Student: The target is phosphoribosyl-ATP pyrophosphatase from a Clostridiaceae bacterium: MPNVEKLSGQELIKKYGDNYFGILNSIFDLVKHREEYPVEGSYTNYLLQRGSDHILKKVGEECTEAIIAFKNNNAEELVHEISDLFYHLTVALAHFDVDLEKIFAELVDRRSR

The starting minibinder is: GPNFTEEEVQEIVNKMAKEFIKRAKEVLKKLGKEPESLGQLVDLLAFYIGLEIKKAAKRPGMTKEKLLKFAEEQIKEAVEFIREKAKKQ

Structure prediction before any mutation:
């Protein structure tokens, strides 16, 4: 077995990404797909049509709600708000053409620091 | 060559996504839930159904009739998943 600690973060994400954070990858790919092939009724298309300012406002709101959930020590609320934060943050990343793989590759690279 | 052009498959994918989302919203409405209450999950499932359609379209011997039947089966299963998820809200 190769020593995974010697692989770059991007190599690790490519090899194991779907097994680690596959749902975020799927959300990113969903957004890119909806940009190219809009679907009537799609929540993602609704966000994309409202535009970058609206998407970024959603990110800020979800971040604030997550902070409140932490302060309330409410794990169920926290899971909900963090999930919403990840979803809208991933939509923002895709809309601004920031590769999700590079974000996770950076985190993987930090594991050896 | 391939069974379908990319454009032919994408047209089917878009049509099935629209149909699934419509049915999922109808199920939510019948259960007294807001049609958008599971919007993220519904959209993600529609995307996964699209990926399965694209994969099935490449199977040897696949016809449009068989592909549409496959797509309908995927939609029915996903609608049932939405129904069960909504009941637990």
């Amino acid at each position: 077995m190769p020593n995974v600690e010697k692989l770059s973060g991007q190599e690790l994400i490519k090899k194991y990404g779907d097994n680690y954070f596959g749902i975020l990858n799927s959300i990113f790919d969903l957004v890119k797909h909806r940009e190219e092939y809009p679907v009537e009724g799609s929540y993602t298309n609704y966000l994309l049509q409202r535009g970058s300012d609206h998407i970024l406002k959603k990110v800020g709101e979800e971040c604030t709600e997550a902070i409140i959930a932490f302060k309330n020590n409410n794990a169920e609320e926290l899971v909900h708000e963090i999930s919403d934060l990840f979803y809208h943050l991933t939509v923002a990343l895709a809309h601004f053409d920031v590769d999700l793989e590079k974000i996770f590759a950076e985190l993987v690279d930090r594991r050896s620091r | 060559g391939p069974n379908f052009t990319e454009e032919e498959v994408q047209e089917i994918v878009n049509k099935m996504a629209k149909e699934f989302i419509k049915r999922a919203k109808e199920v939510l409405k019948k259960l007294g839930k807001e049609p958008e209450s599971l919007g993220q999950l519904v959209d993600l499932l529609a995307f996964y159904i699209g990926l399965e359609i694209k994969k099935a379209a490449k199977r040897p011997g696949m016809t449009k009739e068989k592909l549409l039947k496959f797509a309908e089966e995927q939609i029915k299963e996903a609608v049932e998943f939405i129904r069960e998820k909504a009941k637990k809200q």

All structures and outcomes here are model predictions, not measurements.

What happens in the first trial, with K25L and K54N?

Tutor: Computed binding is essentially unchanged, so the starting sequence remains the working design. Binder Lys25 loses its hydrogen bond to the backbone of target Gly41, which leucine only grazes, and binder Lys54 loses its bond to target His33. Neither bond appears essential.

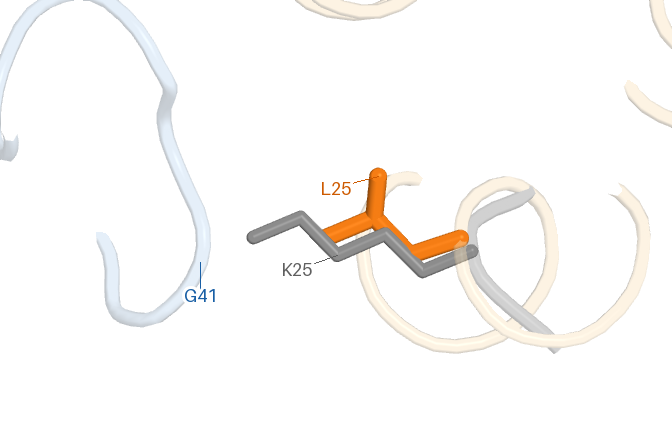
K25L beside target Gly41, with the old side chain gray, the new one orange and target residues blue. In every panel, a dashed line is a polar contact in that particular model; some don't hold up in repeat predictions, and the text doesn't count them.

Student: What about G39F and E52Q, both in helix 2?

Tutor: They bring a large predicted gain, and both enter the working design. Binder Phe39 rests against target Tyr43, which glycine hardly reached, while Gln52 picks up target Tyr16. Binder Glu36 also gains a salt bridge to target Lys58, though near the like-charged Glu62. Aromatic packing and replacing a flexible helical glycine could both help, but neither change is tested alone.

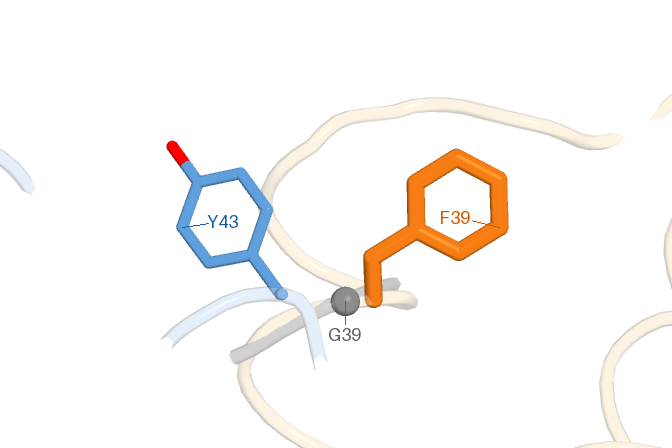
G39F beside target Tyr43.

Student: How do Q10D and E36D fare?

Tutor: Computed binding goes down, and neither is kept. In helix 1, binder Gln10 hydrogen-bonds to target His33 and leans on Tyr37; aspartate only brushes Tyr37. Binder Asp36 preserves the contacts with target Tyr43 and Lys58, so position 10 seems the likelier cause.

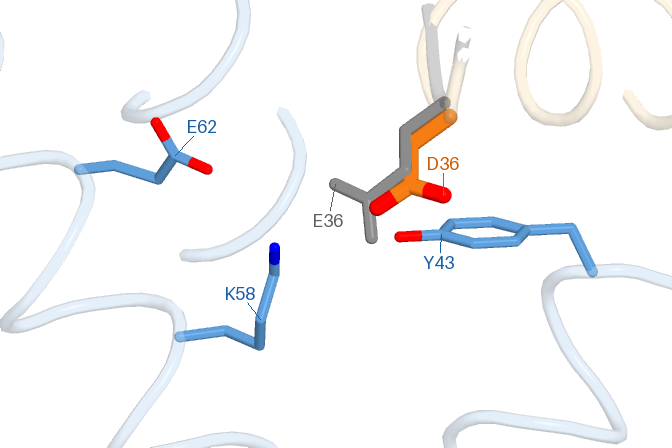
E36D with target Tyr43, Lys58 and Glu62.

Student: And N14F, Q40L and L44W?

Tutor: These are predicted to destabilize the complex greatly and are dropped. Binder Leu40 still touches target Tyr43 and Tyr87 but cannot make glutamine's hydrogen bond to Asp84. Binder Phe14 meets target Val39, and Trp44 trades leucine's packing against target Ile23 and Ser26 for an Ile27 contact and a Ser26 hydrogen bond. Nearby, binder Asp43 and Tyr48 lose packing, hinting that tryptophan crowds the helix.

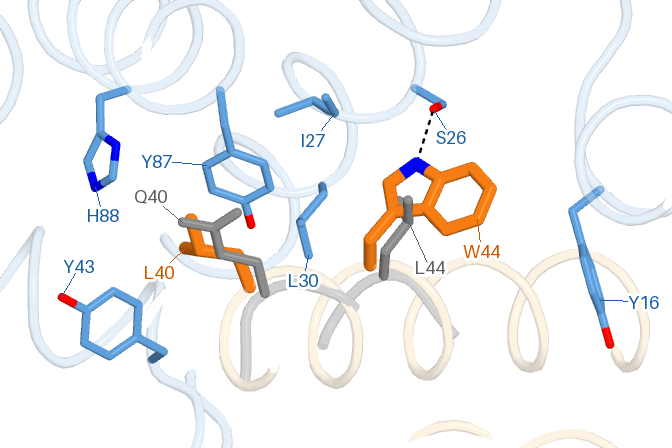
Q40L and L44W among target Ser26, Ile27, Tyr43 and Tyr87.

Student: What do E80Q and E84I do?

Tutor: Predicted affinity stays about level, and the working design stands. These helix 3 positions make no lasting target contact before or after.

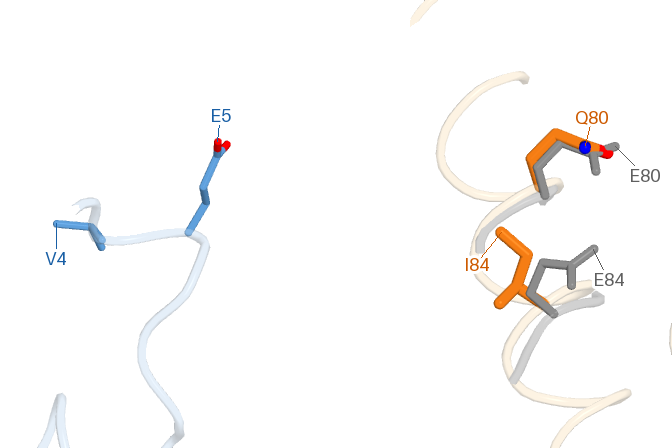
E80Q and E84I with target Val4 and Glu5.

Student: How about K18W, I21S and F81V?

Tutor: That variant is predicted to bind much more weakly and is set aside. Binder Trp18 still touches target Glu40 but lacks lysine's charge for the salt bridge. Serine gives up binder Ile21's fit against target Gly41 and Ser42, and valine loses binder Phe81's contacts with target Leu7 and Leu12. Any of these losses could contribute.

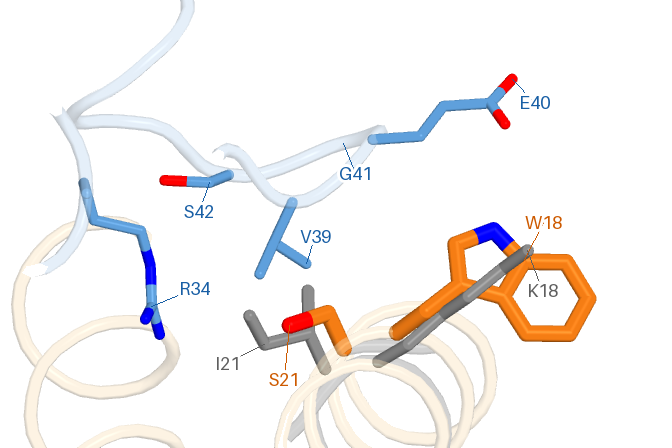
K18W and I21S by target Glu40, Gly41 and Ser42.

Student: What follows from F39R with Y48F?

Tutor: A large predicted loss, so neither carries forward. Binder Arg39 still lies against target Tyr43, while Phe48 keeps target Ser26 but loses Tyr16. The binder also shifts, and its Leu44 leaves target Ile23. A flexible, charged arginine may suit target Tyr43 less than a phenyl ring, though the changes' effects cannot be separated.

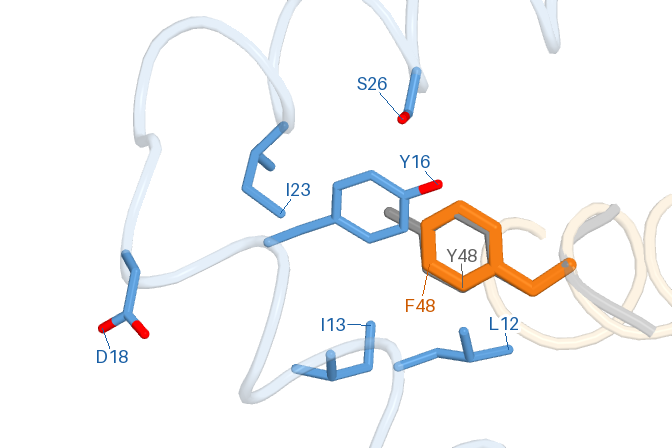
Y48F near target Tyr16, Ile23 and Ser26.

Student: And I21A with Q52E?

Tutor: Computed binding goes down sharply, and the working design is retained. Binder Ala21 merely skims target Glu40, apparently too short to reach Gly41 and Ser42. Returning binder position 52 to glutamate also removes its contact with target Tyr16, so both changes are suspects.

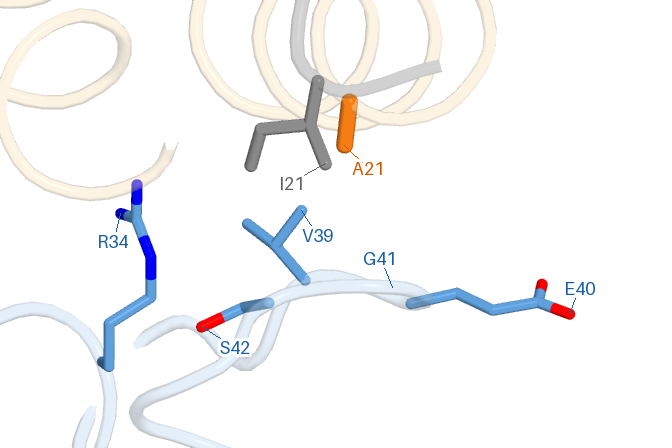
I21A facing target Glu40, Gly41 and Ser42.

Student: What does the trial of Y48E and K88S show?

Tutor: The pair is expected to enhance affinity and joins the working design. Binder Glu48 gives up tyrosine's packing against target Tyr16 and Ser26 without finding a stable partner, and position 88, in helix 3, has none either way. The contacts don't explain the gain, but the ring at 48 appears dispensable.

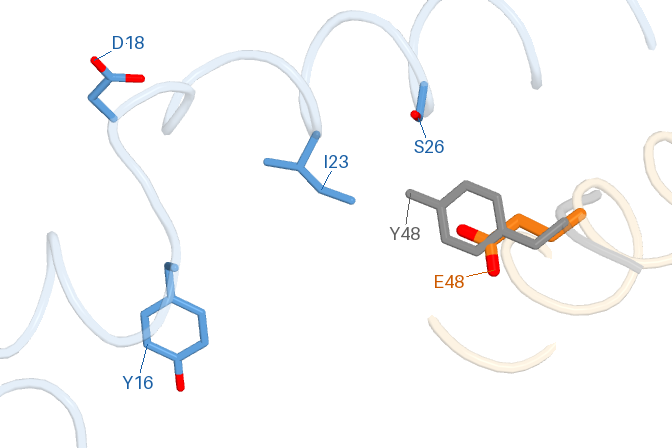
Y48E with target Tyr16, Asp18, Ile23 and Ser26.

Student: How do L44Q and A46E compare?

Tutor: They are expected to reduce affinity substantially and are discarded. Binder Glu46 gains a salt bridge to target Arg34, but Gln44 loses leucine's contact with target Ser26 and sits loosely by Ile23, Ile27, Leu30 and Tyr87. A polar amide probably suits that greasy patch poorly. In helix 1, binder Gln10 and Lys18 also lose their bonds to target His33 and Glu40, so the new salt bridge comes with costs elsewhere.

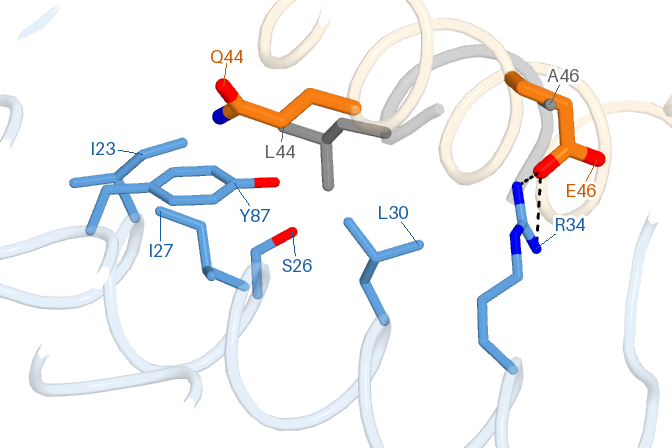
L44Q and A46E among target Ile23, Ser26, Leu30 and Arg34.

Student: What about Q10R and D43A?

Tutor: The predicted loss is large, with no reliable bound arrangement, and neither is kept. In the working design, binder Asp43 forms a salt bridge with target Arg34 and hydrogen-bonds to Ser42, Thr44 and the backbone of Tyr43 and Thr44. Alanine's methyl group can do none of that. This is a plausible cause, although binder Gln10, with its bond to target His33, is replaced too.

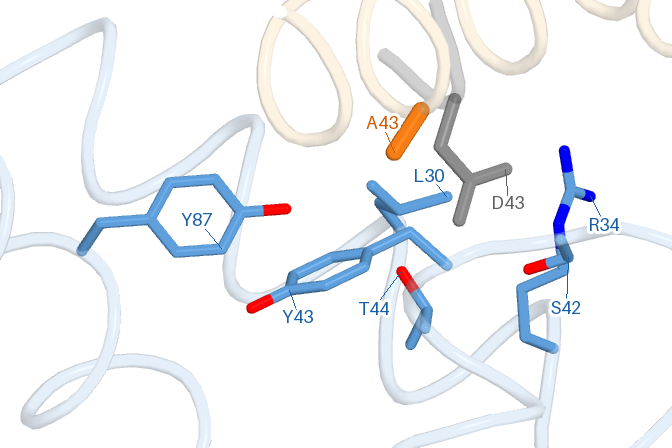
D43A overlaid on the earlier pose, with target Arg34, Ser42, Tyr43 and Thr44.

Student: And I21G, E36L and F47M?

Tutor: Computed binding falls steeply, so the working design stays. The variant cannot be placed with confidence, leaving only the old contacts as clues. Glycine removes the side chain that meets target Gly41 and Ser42. Leucine cannot reproduce binder Glu36's bonds to target Tyr43 and Lys58, and methionine replaces the ring lying across target Asp29, Leu30 and His33.

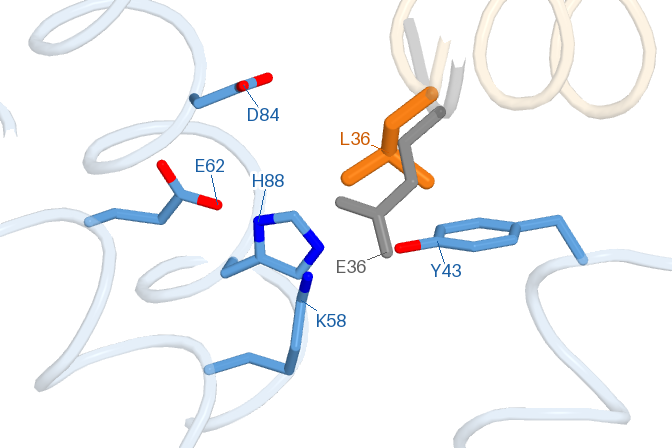
E36L overlaid on the earlier pose, with target Tyr43, Lys58 and Glu62.

Student: What comes of N14S, P35N and E77D?

Tutor: This variant is predicted to bind more tightly and becomes the working design. Binder Ser14, in helix 1, only grazes target Tyr37 and Val39, much as asparagine did. Binder positions 35, in a loop, and 77, in helix 3, have no persistent target contact before or after. The contacts offer no clear reason.

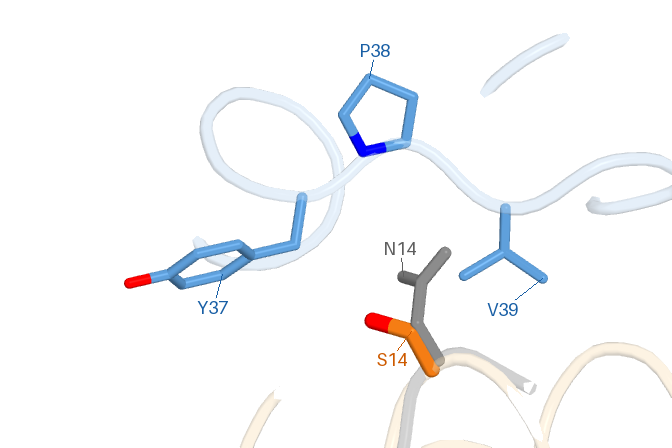
N14S beside target Tyr37, Pro38 and Val39.

Student: How about L44H and F47G?

Tutor: They are predicted to destabilize the complex severely and are left out. Binder His44 makes only glancing contact with target Ile23 and Ser26, where leucine sat snugly. Binder Gly47 has no side chain to cover target Asp29, Leu30 and His33. Helix 2 thus loses packing on neighboring turns, which likely explains the result.

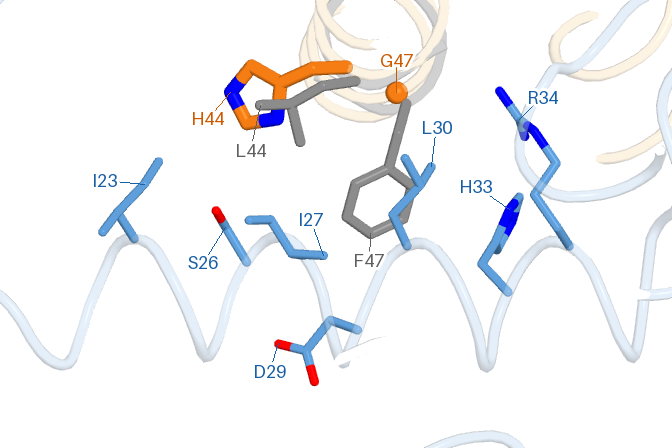
L44H and F47G along target Ile23, Ser26, Asp29, Leu30 and His33.

Student: What happens with I21M and F47N?

Tutor: There is a predicted loss, and neither is adopted. Binder Met21 keeps the contacts with target Gly41 and Ser42, though binder Lys18 stops packing against target Glu40. Binder Asn47 touches target Leu30 and hydrogen-bonds to Asp29 and His33. Those bonds must compete with water and may not repay the loss of a broad aromatic surface.

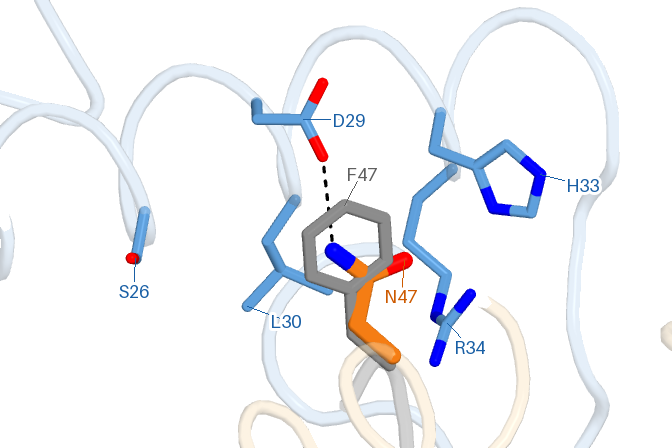
F47N with target Asp29, Leu30 and His33.

Student: And D43P with F47L?

Tutor: They are expected to reduce affinity greatly and are not kept. No dependable bound structure emerges. Proline removes binder Asp43's polar network and may distort helix 2, while leucine offers less surface than binder Phe47. Their separate costs are unknown.

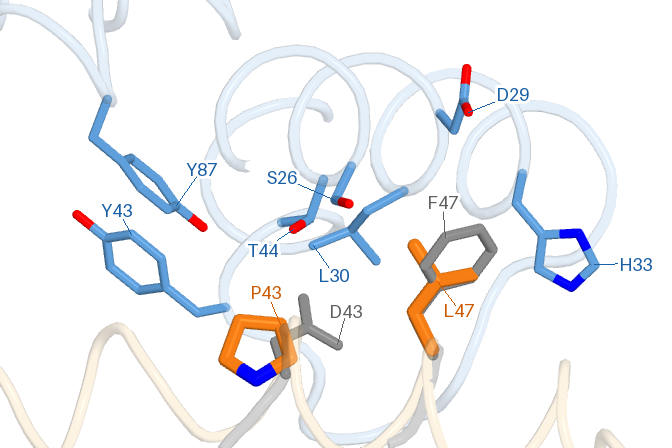
D43P and F47L overlaid on the earlier pose, with target Leu30, His33, Tyr43 and Thr44.

Student: Which design is best overall?

Tutor: The one carrying G39F, E52Q, Y48E, K88S, N14S, P35N and E77D, predicted to bind far more tightly than the start: GPNFTEEEVQEIVSKMAKEFIKRAKEVLKKLGKENESLFQLVDLLAFEIGLQIKKAAKRPGMTKEKLLKFAEEQIKDAVEFIREKAKSQ

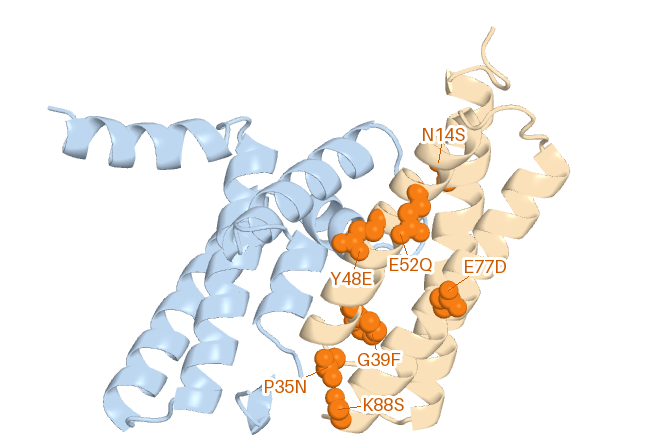
The final complex, with the target pale blue, the binder pale orange and side chains that differ from the start as orange spheres.

Student: What does this target want from a binder?

Tutor: Since changes come in groups, preferences at single positions are inferences. On binder helix 2, the predictions favor Asp43, whose carboxylate ties target Arg34 to the stretch from Ser42 to Thr44. Around it they favor hydrophobic binder side chains: Phe39 against target Tyr43, Leu44 against target Ile23 and Ser26, and Phe47 across target Asp29, Leu30 and His33. An acid at binder position 36 pairs with target Lys58, and the amide of binder Gln40 with target Asp84.

On helix 1, they favor a sizable nonpolar residue at 21 for the target's Gly41 and Ser42, Lys18 for target Glu40, and Gln10 beside target Tyr37. They disfavor variants that shrink binder Ile21, replace Asp43, remove the ring of Phe47, or put polar or very bulky residues at 44, even when a new hydrogen bond or salt bridge appears.